The starting design was a 63-residue helical minibinder set against DNA-3-methyladenine glycosylase from Apilactobacillus.

Target sequence: MDIINYLSNDSTEKIAKKLLGNIISVKDNYGNIFNGYIVEDEAYLGINDRACHSYNNYHSSKNNSMYLRAGTIYIYSMFGHNLLNIITQSEGIPEGVLIRAVQPIKITDAMINNRNKNNYEITNGPGKLTQAFNINLNLNGKKLDEGQLSLDITNGAIPEHISSSARIGIKNKGMWDSKKLRFYVSANPYVSKIKMNNCNFKTYGWTNKENLKCNGQNFQY

Starting binder: DEEELEKLNKEFEDLKKIGNIEELRKSPEVKDLIRRMARFQDLDKNEEGLELVFDRMVEVIEE

The binder's first, third and fourth helices surrounded the target's F79, with M78 alongside. The loop between helices 3 and 4 lay across the target's H53, Y55 and Y58, while helix 4 formed salt bridges to the target's R100 and K173. All structures and shifts in binding described here were computed, and none was checked by experiment. Each step altered the incumbent, the best design up to that point, and was compared with it.

The first step changed D to G at position 42 and E to K at position 62, and the ranking was essentially unchanged. In the binder's loop, D42 had hydrogen-bonded to the target's S60 and rested against Y58 and K62, whereas glycine only grazed that patch. Position 62, on helix 4, had little contact in either form. The binder's E59 also lost its salt bridge to the target's R100. The starting design remained the incumbent.

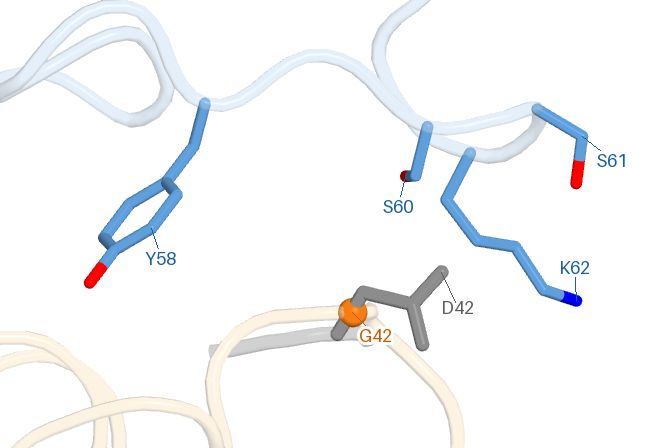
D to G at position 42 beside the target's Y58, S60 and K62, with the old side chain in gray, the new in orange and target residues in blue. In every panel, a dashed line is a polar contact in that particular model; the text follows the consensus of the predictions, so the two can differ.

Changing D to I at position 42 and V to L at position 60 brought a large predicted loss. The variant could not be placed reliably on the target. V60, on helix 4, had fitted against the target's F79 and H81. Leucine may have crowded that spot, or branched isoleucine may have strained the loop.

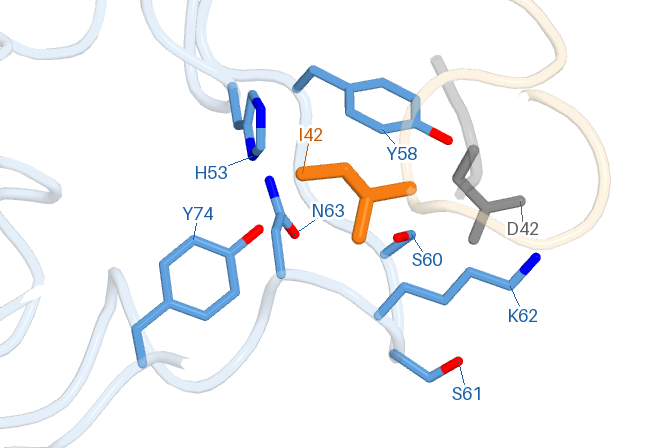
D to I at position 42, near the target's Y58, S60 and K62.

With L to Y at position 33 and M to I at position 37, both on helix 3, the design ranked worse. Both new residues still touched the target's F79, but isoleucine lacked methionine's contact with M78. A long, flexible side chain may suit that surface better, although the tyrosine could also have contributed.

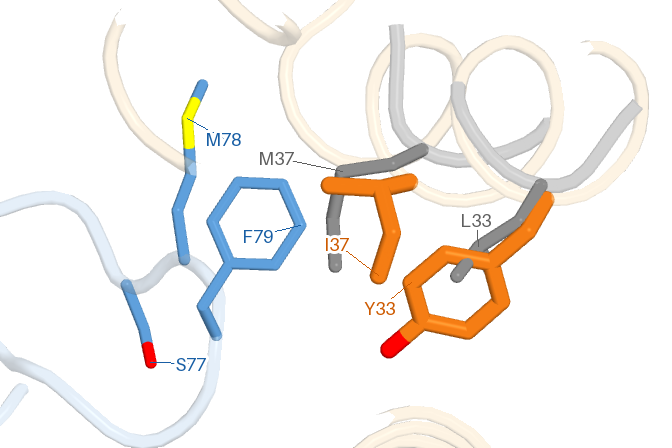
L to Y at position 33 and M to I at position 37, by the target's M78 and F79.

Next, D to G at position 42 was paired with E to K at position 48, giving a predicted gain. This time the glycine backbone hydrogen-bonded to the target's Y58 and S60, and the binder's N46 bonded to the backbone of the target's H53. Further along the loop, K48 gave up glutamate's salt bridge with the target's R50 and lay against Y55 and K173. A closer fit of the loop apparently outweighed placing like charges together. Since glycine had brought no gain in the first step, its value seemed to depend on context. Both changes entered the incumbent.

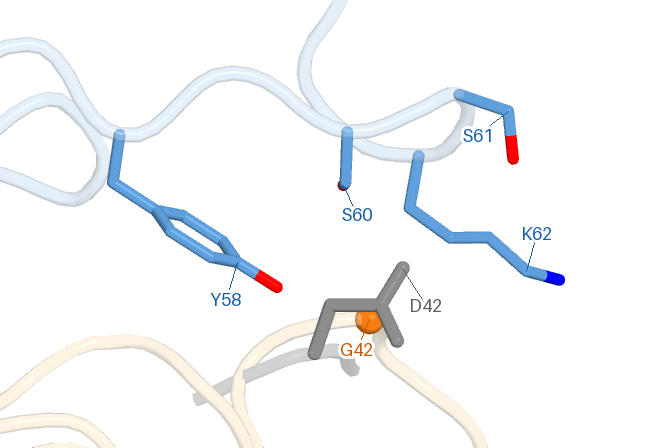
D to G at position 42, with the target's Y58, S60, S61 and K62.

A large predicted loss followed F to R at position 40 and L to F at position 52. At the end of helix 3, position 40 lost its backbone hydrogen bond to the target's K62. On helix 4, phenylalanine kept leucine's contact with the target's H53 but traded A51 and K173 for I170. Hydrogen bonds from binder residues 41, 42 and 46 also disappeared, suggesting that the intervening loop had shifted.

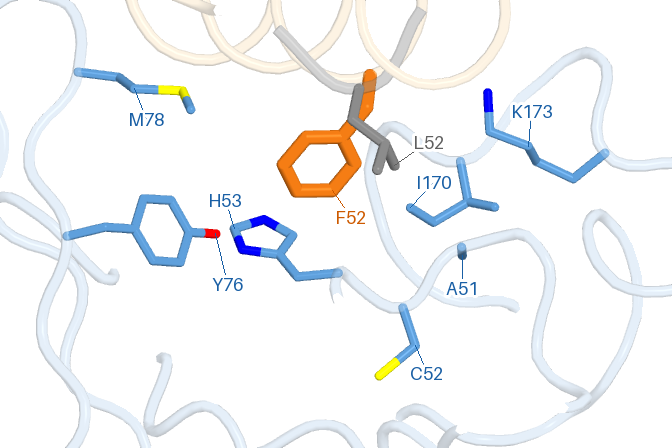
L to F at position 52, among the target's A51, H53, I170 and K173.

The design with L to I at position 5 and E to I at position 51 ranked far worse. On helix 1, isoleucine settled against the target's S77, which leucine had only brushed. On helix 4, however, the salt bridge from E51 to the target's K173 was gone. A hydrophobic side chain was probably a poor match for this polar, positively charged target loop.

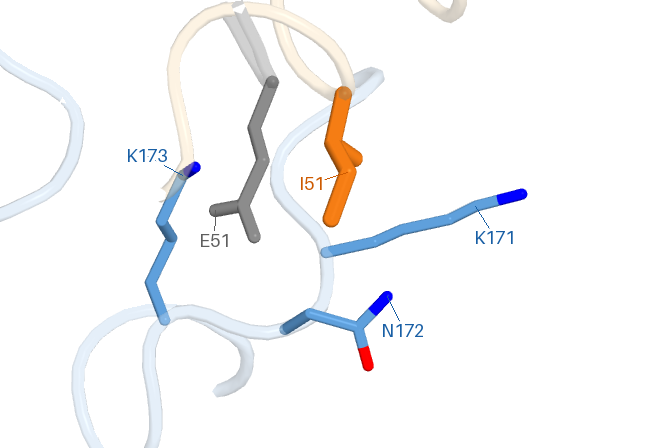
E to I at position 51, facing the target's K171, N172 and K173.

Combining L to I at position 5 with N to A at position 46 produced a predicted loss. Here I5 scarcely reached the target's S77. In the loop, alanine kept the contact with the target's Y58 but could not make asparagine's hydrogen bond to the H53 backbone. That missing anchor was a plausible cause, though the change at position 5 could not be excluded.

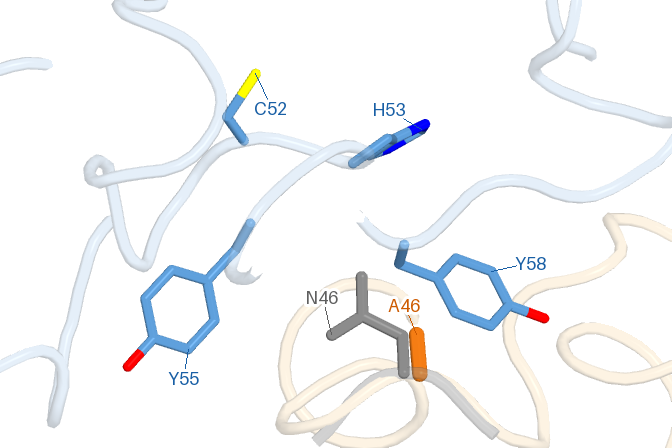
N to A at position 46, near the target's C52, H53 and Y58.

After D to W at position 44 and M to I at position 57, the design ranked far worse, and no dependable binding arrangement emerged. The loop residue D44 had hardly met the target's Y58, while M57 on helix 4 had pressed against F79. Either a bulky ring in the loop or a branched side chain beside F79 might have upset the fit.

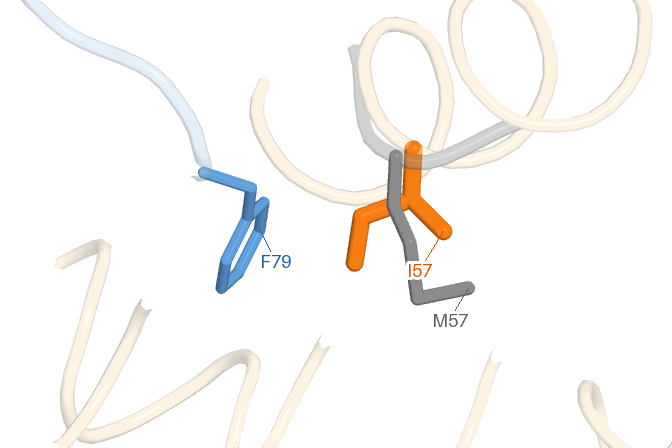
M to I at position 57, next to the target's F79.

G to Y at position 42, made with E to S at position 63, gave a large predicted loss. Tyrosine kept the backbone hydrogen bond to the target's Y58 but lost the one to S60. At the binder's C terminus, serine gave up glutamate's hydrogen bond to the target's H81 and most of its contact with K128. Both large replacements at position 42 thus fared badly, hinting at a preference for a small residue, though each came with a second change.

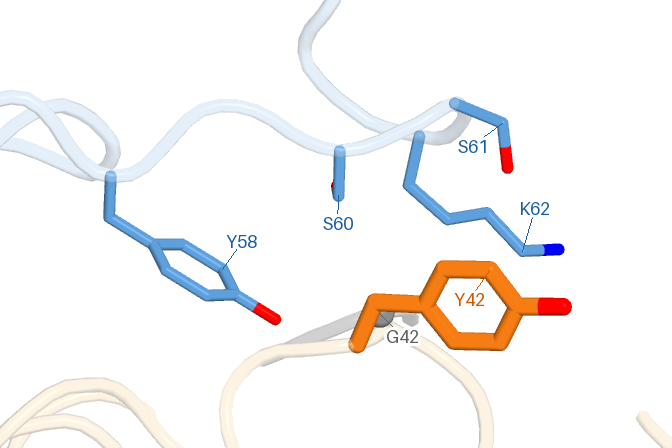
G to Y at position 42, beside the target's Y58, S60 and K62.

With K to G at position 45 and V to T at position 53, the design ranked better. Where lysine had leaned on the target's Y58, glycine hydrogen-bonded to it through the backbone, and the binder's N46 gained a bond to the backbone of the target's C52. On helix 4, threonine, similar in shape to valine, preserved the contacts with the target's M78 and F79. The new bonds suggested a better-seated loop, but the two contributions were not separated. This variant became the incumbent.

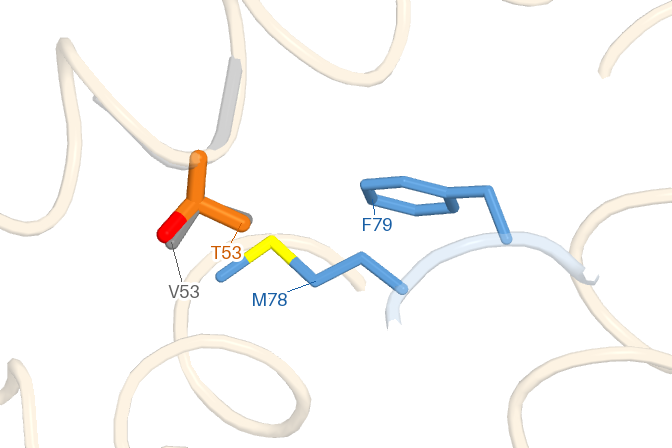
V to T at position 53, against the target's M78 and F79.

Changing L to M at position 5 and M to L at position 37 led to a large predicted loss, with the binder's placement left uncertain. L5 had been peripheral, whereas M37 had spanned the target's M78 and F79. As with isoleucine earlier, a shorter, branched side chain at position 37 may have fitted less well.

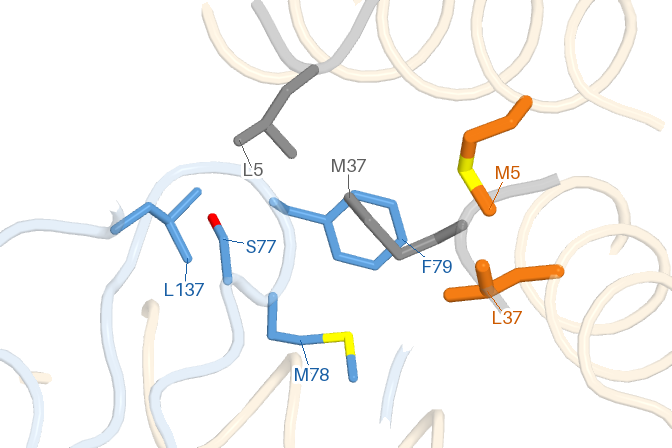
L to M at position 5 and M to L at position 37, with the target's S77, M78, F79 and L137.

The step that changed L to F at position 43 and E to I at position 59 ranked far worse. The loop's new phenylalanine lay on the target's Y58, whereas leucine had lain on H53. On helix 4, isoleucine forfeited the salt bridge to the target's R100 and made only glancing contacts. That bridge had also vanished in the first step at no evident cost, so displacement of the loop may have mattered too.

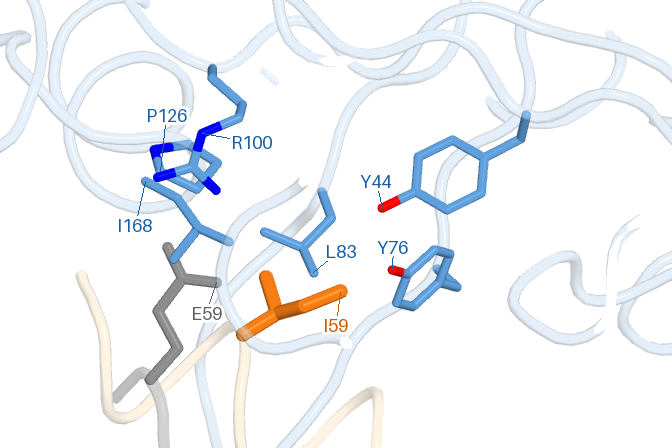
E to I at position 59, near the target's R100, P126 and I168.

A large predicted loss came from N to S at position 9 with E to A at position 63, and the modelled complex was unreliable. N9, on helix 1, had hydrogen-bonded to the backbone of the target's F79 and G80, while E63 had engaged H81 and K128. The shorter replacements probably could not reach those partners.

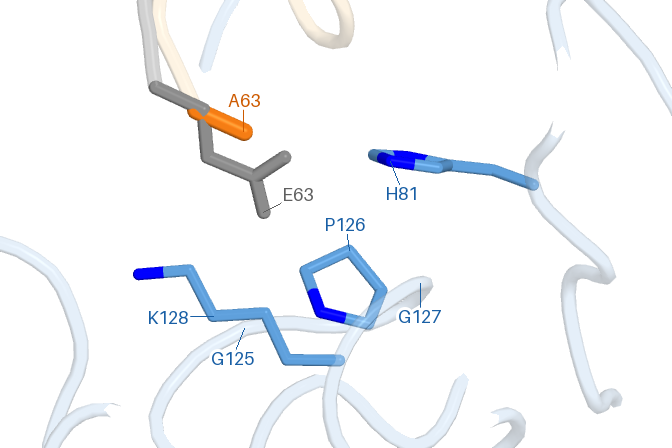
E to A at position 63 near the target's H81 and K128, with the variant laid onto the earlier design's pose.

E to P at position 51 and R to F at position 56, both on helix 4, ranked far worse and yielded no convincing placement. Proline removed the acid that paired with the target's K173 and may have distorted the helix. Phenylalanine replaced a flexible arginine that had stretched over the target's M78, F79 and L83.

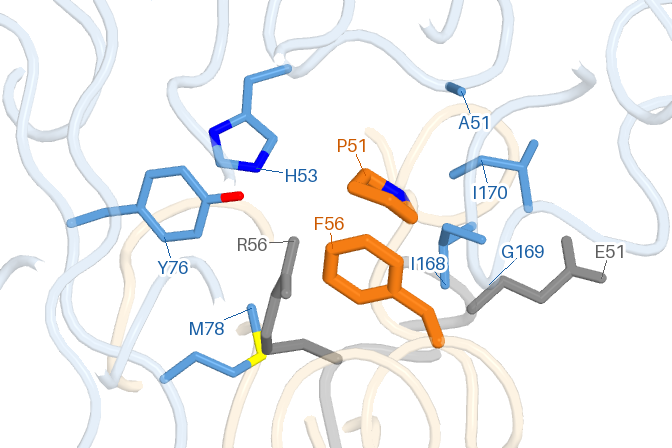
E to P at position 51 and R to F at position 56, with the target's A51, Y76, M78 and I168.

Changing Q to N at position 41 and N to H at position 46 gave a predicted gain. At the end of helix 3, asparagine retained the hydrogen bond to the target's S77 backbone and the contact with M78. In the loop, histidine kept the bond to the target's C52 backbone, lost the one to H53, and nestled against H53, Y55 and Y58. A polar ring plausibly suited this aromatic patch, though neither change was tested alone. Both were kept.

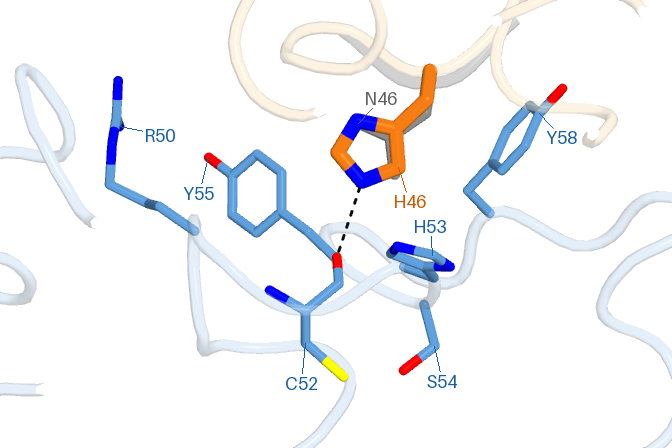
N to H at position 46, among the target's C52, H53, Y55 and Y58.

That incumbent was the best design overall, ranking far better than the start with a confidently predicted interface. It carried the new residues N41, G42, G45, H46, K48 and T53.

Final binder: DEEELEKLNKEFEDLKKIGNIEELRKSPEVKDLIRRMARFNGLDGHEKGLELTFDRMVEVIEE

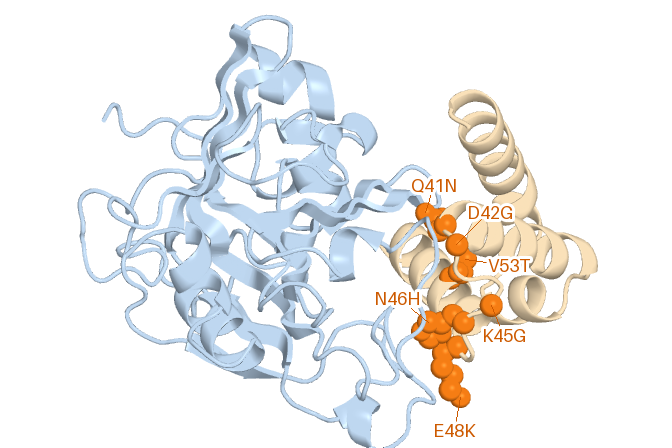
The final complex, with the target in pale blue, the binder in pale orange and side chains that differ from the start as orange spheres.

The predictions favored a largely hydrophobic cradle for the target's M78 and F79, built from the binder's F12, L33, I34, M37, M57 and V60, with threonine tolerated at position 53 and R56 lying alongside. Asparagines at binder positions 9 and 41 secured the neighbouring target backbone. In the binder's loop, the favored pattern was glycine at 42 and 45, allowing backbone hydrogen bonds to the target's Y58, and a polar ring at 46. Leucines at 43 and 52 and glutamates at 51, 59 and 63 were best retained, the acids facing the target's K173, R100 and K128 respectively.

Because the changes came in pairs, the cautions apply to patterns more than to single residues. The predictions argued against added bulk at binder positions 42 to 44 and 52, branched replacements for the two methionines, proline within helix 4, and removal of the polar side chains that anchored the edges of the interface.